Interviewer: This site on a gammaproteobacterial CbiX/SirB N-terminal domain-containing protein spans a helix, a loop and a strand. A binder must cover hydrophobic patches while accommodating charges and exposed backbone. Ours is a nanobody, numbered sequentially rather than by an antibody scheme.

The target is: MKSLVIVAHGSRRQASNEEVKVLAAKVEQHLPSGFSGVKVAFLELASPSIEATIDACYEEGASEVVVLPYFLSEGTHVAKDVPSEVGKAMDKWPDKKIDIVPHIGSLDSMIDLILSVCTTAD

The starting nanobody is: EVQLVESGGGLVQTGGSLRLSCTASGSISSFFIMGWYRQVPGTQYELVAGIRNDGTLKYEDSVKGRFTISRDNAKNTLYLQMNSLKPEDTGMYYCAGRKLRGGEASWGQGTQVTVSS

The two are predicted to dock like this:
Amino acid sequence: MKSLVIVAHGSRRQASNEEVKVLAAKVEQHLPSGFSGVKVAFLELASPSIEATIDACYEEGASEVVVLPYFLSEGTHVAKDVPSEVGKAMDKWPDKKIDIVPHIGSLDSMIDLILSVCTTAD
Amino acid sequence: EVQLVESGGGLVQTGGSLRLSCTASGSISSFFIMGWYRQVPGTQYELVAGIRNDGTLKYEDSVKGRFTISRDNAKNTLYLQMNSLKPEDTGMYYCAGRKLRGGEASWGQGTQVTVSS
Repeated sequence: MKSLVIVAHGSRRQASNEEVKVLAAKVEQHLPSGFSGVKVAFLELASPSIEATIDACYEEGASEVVVLPYFLSEGTHVAKDVPSEVGKAMDKWPDKKIDIVPHIGSLDSMIDLILSVCTTAD
Repeated sequence: EVQLVESGGGLVQTGGSLRLSCTASGSISSFFIMGWYRQVPGTQYELVAGIRNDGTLKYEDSVKGRFTISRDNAKNTLYLQMNSLKPEDTGMYYCAGRKLRGGEASWGQGTQVTVSS
């Protein structure tokens, strides 16, 4: 079974972190077959960390973790910092699958999401 | 798919040295992380030494100061220099590489290191 890990930057403003957690809970309710859960990790300024979250997934019995960087663009956090933190888990779990997918802002579905603001999708 | 082949293992006495090599069928610069792992039978793999594409190094505490990981991108080869070997270093040593995307690590077949007292 796969676990989805949504990685956000993290914020000292708790409401911001809670918004990501609420989104993750909604996503979990609609998971396709093959996925057993969704977790949220933060790069900095909030708990849990990326490494700790991935550890928890494997400790709970996941065979694969899919990491989704919850960032709109490919800045230093997407290009370097998130991979660096995931690499700590890669070192610890060499026989488990970890895949960092493209950040959410780069997905083709983002085009449709943005355009939905421009139309009366009634 | 990049294939990895280890060599350089063998029997050595306590205090001796070995140099392990891991030669890739393709460019090792395509790996985000490469490392040497060892396995004691019945246990999980343990990272012995790792190197990232940015040069960041990691060593298991028990090998720090005795083992040195390095790579030669021109030769597509990862090395592990093992000095001051102890009987507890005995095990099967595996080279592994992992790309940033693609899910699974690429593993070699392993090379046996045996340290006699």

Designer: Every structure and outcome here is a prediction, not a measurement. Each variant mutates the nanobody and is compared with the baseline, the best design so far.

Interviewer: Does tyrosine in place of both Phe32 and Arg52 weaken or strengthen the grip?

Designer: It greatly weakens the predicted grip. In the baseline, Phe32 in CDR1 rests on target Pro83 and Met90, while Arg52 in CDR2 hydrogen-bonds to target Ser84 and forms a salt bridge with Asp91. The variant has no reliable pose, so contacts cannot tell us why.

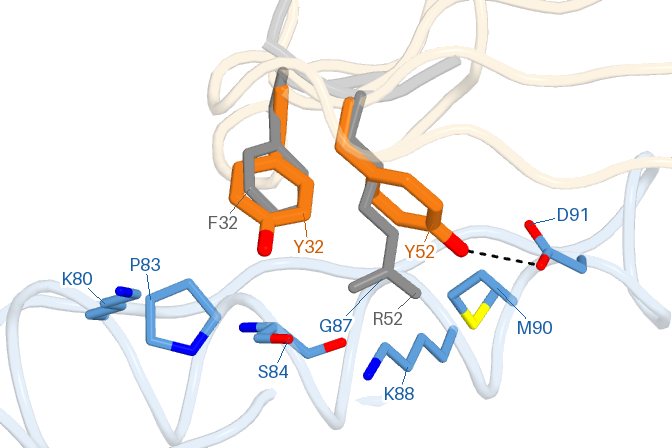
Tyrosines in place of Phe32 and Arg52 near target Pro83 and Asp91, with old side chains gray, new ones orange and target residues blue. Dashes in these pictures mark polar contacts in a single prediction; only those that persist from model to model count as bonds in the text.

Interviewer: Should I worry about serine in place of Arg98 and glutamine in place of Leu100?

Designer: Yes, binding is predicted to worsen sharply, with no dependable pose. In CDR3, Arg98 hydrogen-bonds to the backbone of target Trp93, Pro94 and Lys96, and Leu100 covers target Pro83 and Ile100. Serine probably lacks the reach, and glutamine the hydrophobicity.

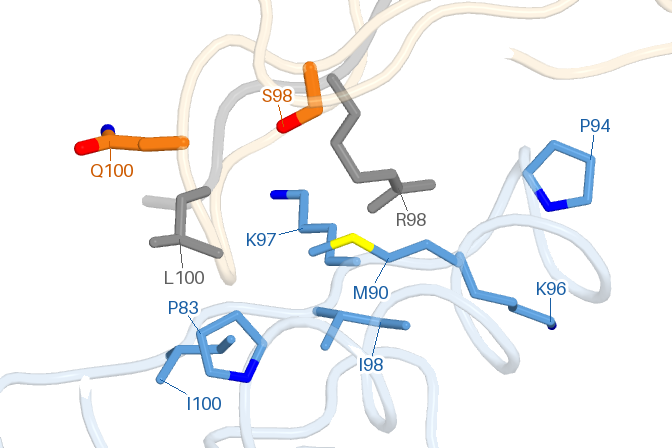
Serine in place of Arg98 and glutamine in place of Leu100, overlaid on the baseline pose near target Pro94 and Ile100.

Interviewer: Is glycine in place of Ile33, with tyrosine in place of Arg101, favorable?

Designer: No, it is modelled as unfavorable. Gly33 gives up isoleucine's packing on target Gly87 and Met90. Tyr101 touches target Ile100 but lacks arginine's hydrogen bond to its backbone. The binder's Arg52 and Lys58 also lose their respective bonds to target Ser84 and Asp91.

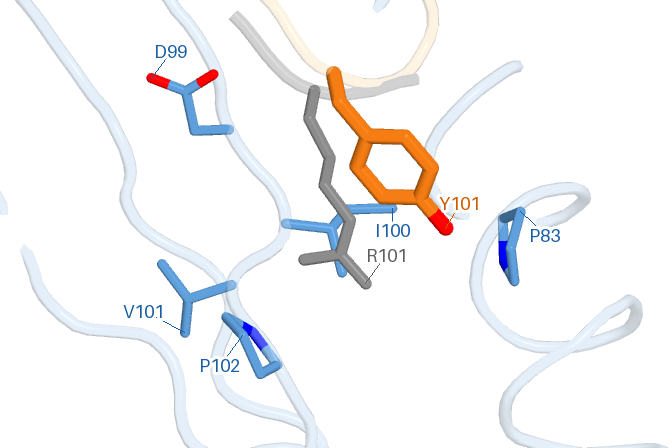
Tyrosine in place of Arg101, near target Ile100 and Pro102.

Interviewer: Is valine in place of Arg101, with arginine in place of Gly103, expected to increase affinity?

Designer: No, a large decrease is expected. Arg101 and Gly103 hydrogen-bond to the target strand's backbone at Ile100 and Ile98. The mutations may disturb that pairing, but no trustworthy pose emerges to show it.

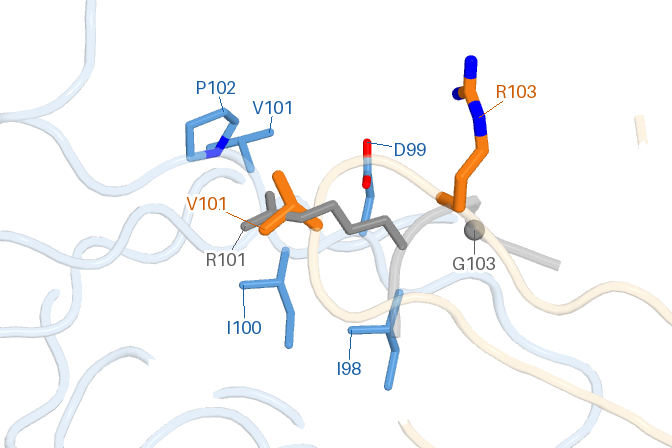
Valine in place of Arg101 and arginine in place of Gly103, near target Ile98 and Ile100.

Interviewer: What do glutamate in place of Arg98 and aspartate in place of Leu100 do to the grip?

Designer: They weaken it severely in the prediction, leaving the pose uncertain. Glutamate cannot donate arginine's hydrogen bonds to the target loop, and aspartate would put a charge against hydrophobic target Pro83 and Ile100.

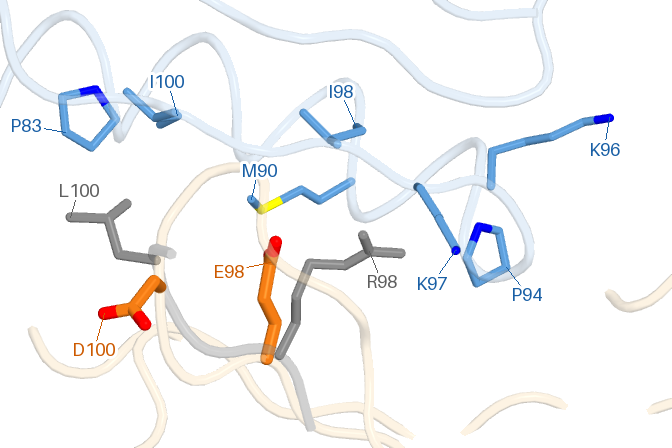
Glutamate in place of Arg98 and aspartate in place of Leu100, overlaid on the baseline pose near target Pro83 and Pro94.

Interviewer: Should glutamine in place of Ile33 and tyrosine in place of Arg52 concern me?

Designer: No, they are predicted to enhance binding greatly, and become the baseline. Gln33 hydrogen-bonds to target Asp91 and the Gly87 backbone. Tyr52 gives up the salt bridge but lies along target Ser84, Gly87 and Lys88 and hydrogen-bonds to Asp91. Glycine leaves the helix surface open, which plausibly suits a flat ring. The binder's Phe32 also trades target Met90 for Val86, Gly87 and Ile100, while its Tyr37 loses contact. Neither mutation can take sole credit.

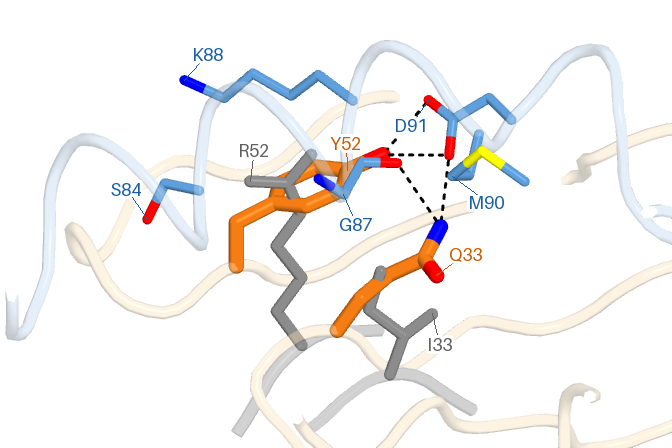
Glutamine in place of Ile33 and tyrosine in place of Arg52, near target Gly87 and Asp91.

Interviewer: Would arginine in place of Gln33 and phenylalanine in place of Leu100 be favorable?

Designer: No, the prediction is unfavorable. Arg33 forms a salt bridge with target Asp91 but loses the hydrogen bond to the Gly87 backbone. Phe100 only repeats leucine's contacts, so the added bulk seems to buy little.

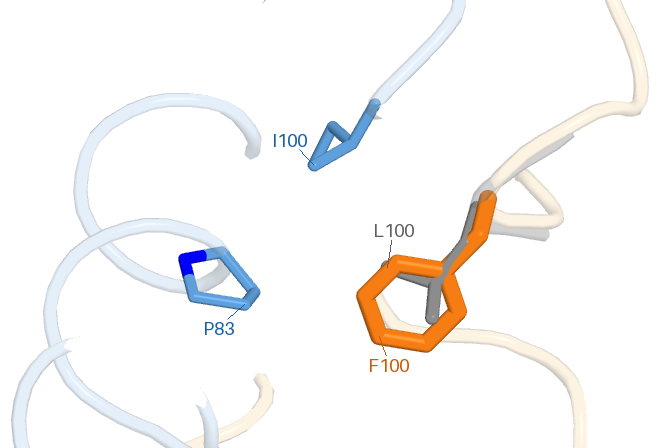
Phenylalanine in place of Leu100, near target Pro83 and Ile100.

Interviewer: Should affinity rise with methionine in place of Phe32 and leucine in place of Asp54?

Designer: No, a steep fall is expected, without a settled pose. Leucine cannot reproduce the salt bridge from Asp54 in CDR2 to target Lys88, and flexible methionine may fit the patch around target Val86 less well than a ring.

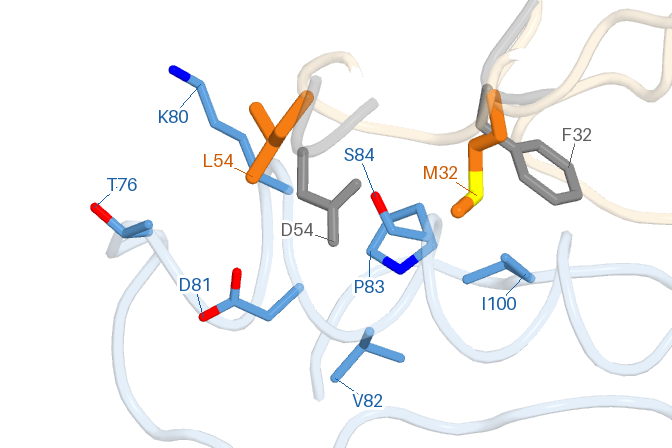
Methionine in place of Phe32 and leucine in place of Asp54, overlaid on the baseline pose near target Pro83 and Ser84.

Interviewer: Do tyrosine in place of Lys58 and alanine in place of Arg98 loosen or tighten the grip?

Designer: They loosen the computed grip drastically, and the binder cannot be placed reliably. Two likely anchors go together: Lys58's salt bridge to target Asp91 and Arg98's hydrogen bonds to the target loop.

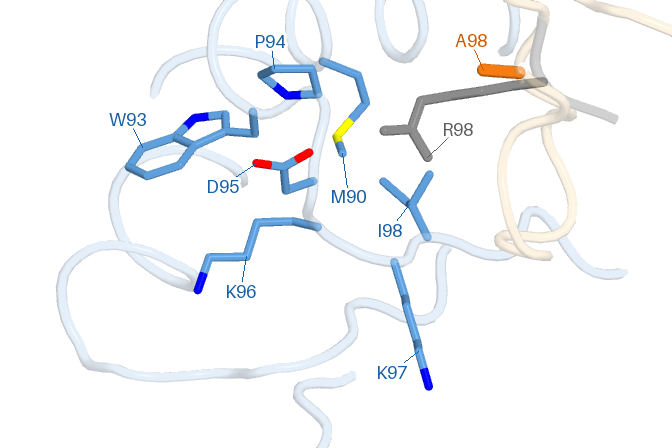
Alanine in place of Arg98, overlaid on the baseline pose near target Trp93, Pro94 and Lys96.

Interviewer: Should I worry about glycine in place of Phe32 and glutamate in place of Tyr52?

Designer: Yes, predicted binding is far worse, with no clear pose. Both rings leave the target helix, and glutamate may be repelled by target Asp91.

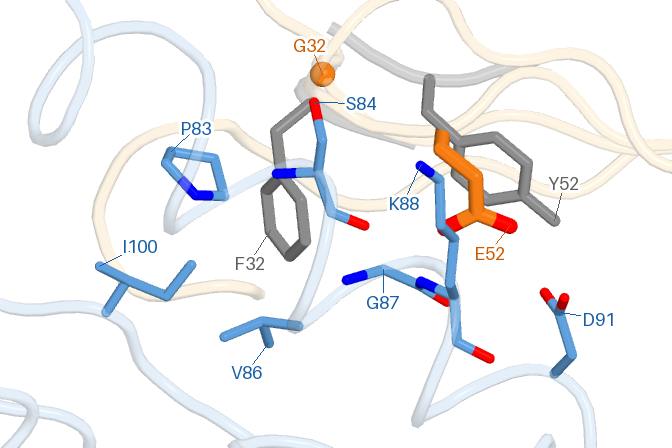
Glycine in place of Phe32 and glutamate in place of Tyr52, overlaid on the baseline pose near target Gly87 and Asp91.

Interviewer: Is valine in place of Arg98, with aspartate in place of Gly103, a favorable change?

Designer: No, it is modelled as highly unfavorable, and the pose is unresolved. Valine's side chain cannot hydrogen-bond to the target loop, and aspartate would bring negative charge near target Asp99, where glycine's backbone makes a hydrogen bond.

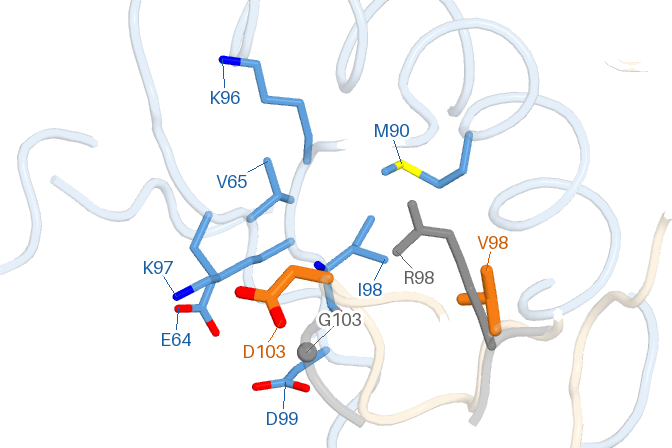
Valine in place of Arg98 and aspartate in place of Gly103, overlaid on the baseline pose near target Met90 and Asp99.

Interviewer: Is tyrosine in place of both Phe32 and Glu104 expected to increase affinity?

Designer: Yes, an increase is expected, and both join the baseline. Tyr32 keeps phenylalanine's contacts. Tyr104 in CDR3 gives up a salt bridge to target Lys97 but lies against both Lys96 and Lys97, whose long carbon chains may suit a ring. The binder's Tyr37 also regains target Pro94. Tyrosines at 32 and 52 fare badly in the first variant, so their effect apparently depends on the surrounding sequence.

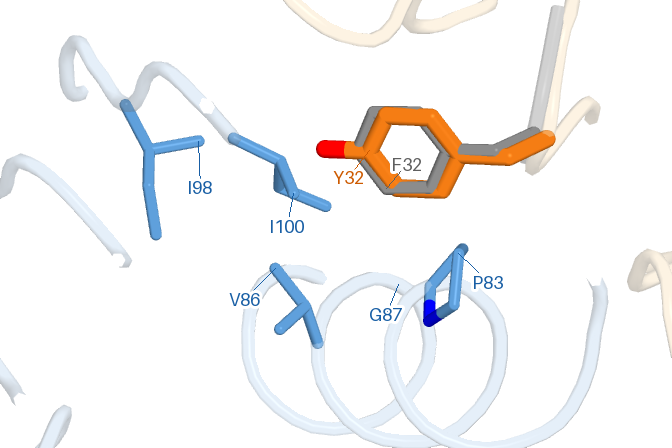
Tyrosine in place of Phe32, near target Pro83, Val86 and Ile100.

Interviewer: Do glycine in place of Asp54 and serine in place of Lys58 weaken or strengthen the grip?

Designer: They greatly weaken the modelled grip, and no convincing pose remains. CDR2 loses the charges that pair with target Lys88 and Asp91, which probably help hold it on the helix.

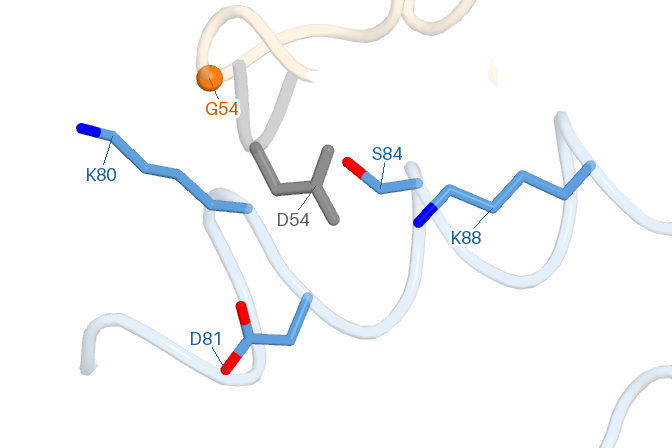
Glycine in place of Asp54, overlaid on the baseline pose near target Ser84 and Lys88.

Interviewer: Should alanine in place of Gln33 and serine in place of Asn53 concern me?

Designer: No, predicted binding improves, and both enter the baseline. By now Gln33 only rests on target Gly87, which alanine still grazes. Asn53 hydrogen-bonds to target Ala79 and Ser84, whereas Ser53 bonds to the backbone of target Lys80 and Ser84. Neighboring Asp54 gains contact with target Lys80. The smaller residues may let CDR2 settle more snugly.

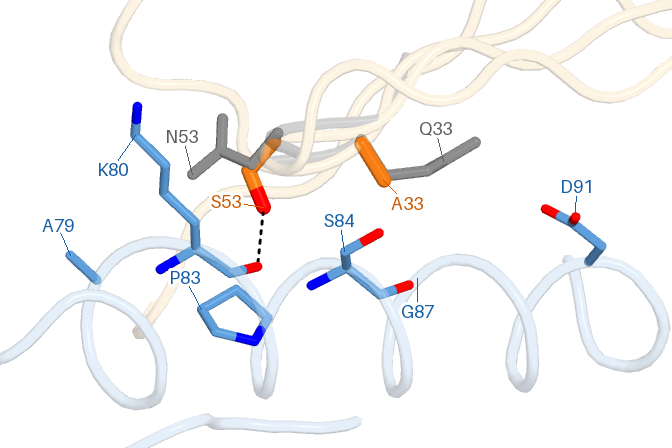
Alanine in place of Gln33 and serine in place of Asn53, near target Lys80, Ser84 and Gly87.

Interviewer: Are arginine in place of Gly103 and glutamine in place of Ala105 favorable?

Designer: No, they are computed to be unfavorable. Arg103 gains a salt bridge to target Glu64 but sits near positive Lys97, and the binder's Leu100 loses its backbone bond to target Ile100. Those costs may outweigh the gain. Gln105, like alanine, only brushes target Pro94.

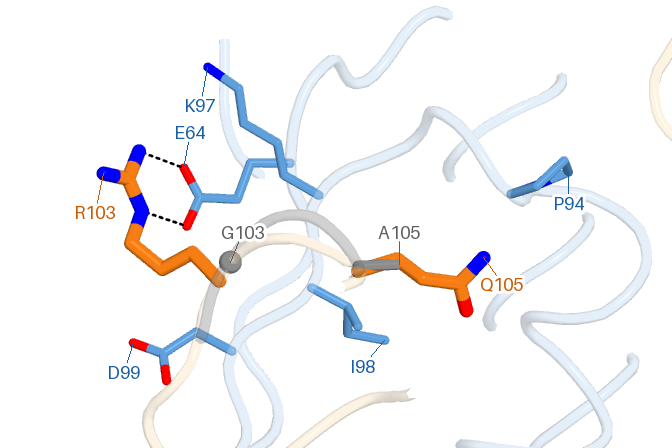
Arginine in place of Gly103 and glutamine in place of Ala105, near target Glu64, Pro94 and Lys97.

Interviewer: Should affinity rise with glutamate in place of both Tyr52 and Tyr104?

Designer: No, a large drop is expected, with no credible pose. The rings against the target's helix and its Lys96 and Lys97 are gone. Earlier baselines tolerate Glu104, so Glu52 near target Asp91 is the likelier cause.

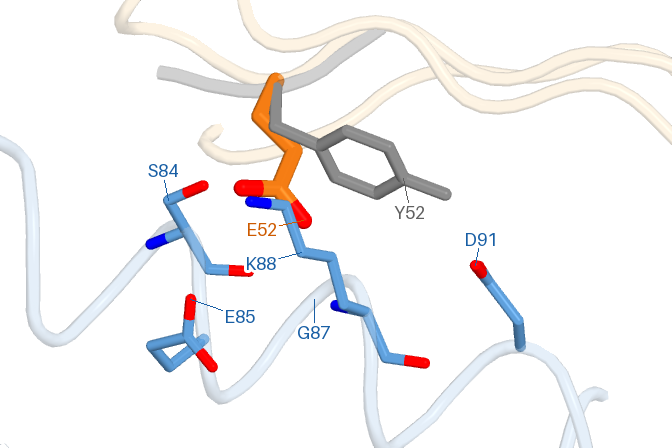
Glutamate in place of Tyr52, overlaid on the baseline pose near target Glu85, Lys88 and Asp91.

Interviewer: Which design comes out best overall?

Designer: The one carrying Tyr32, Ala33, Tyr52, Ser53 and Tyr104. It is predicted to bind far better than the start, with a confidently modelled interface.

Its sequence is: EVQLVESGGGLVQTGGSLRLSCTASGSISSFYAMGWYRQVPGTQYELVAGIYSDGTLKYEDSVKGRFTISRDNAKNTLYLQMNSLKPEDTGMYYCAGRKLRGGYASWGQGTQVTVSS

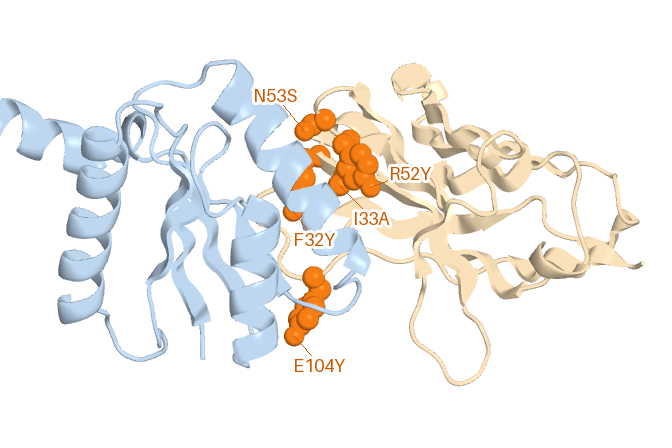
The whole final complex, target pale blue and binder pale orange, with side chains that differ from the start as orange spheres.

Interviewer: What does this target want from a binder?

Designer: The predictions favor aromatic rings at binder positions 32 and 52 against the helix, with small residues at 33 and 53, and Asp54 and Lys58 pairing with target Lys88 and Asp91. In CDR3, they favor Arg98 for the target loop's backbone, Leu100 for the hydrophobic patch, Gly103 along the strand and Tyr104 against the two lysines.

They disfavor acidic residues at binder positions 52, 98, 100 and 103, arginine at 103, removing the salt bridges at 54 and 58, and every tested replacement of Arg98. Because the mutations come in pairs, these individual preferences are inferences. Overall, the predictions favor keeping packing and backbone hydrogen bonds over trading them for a new salt bridge.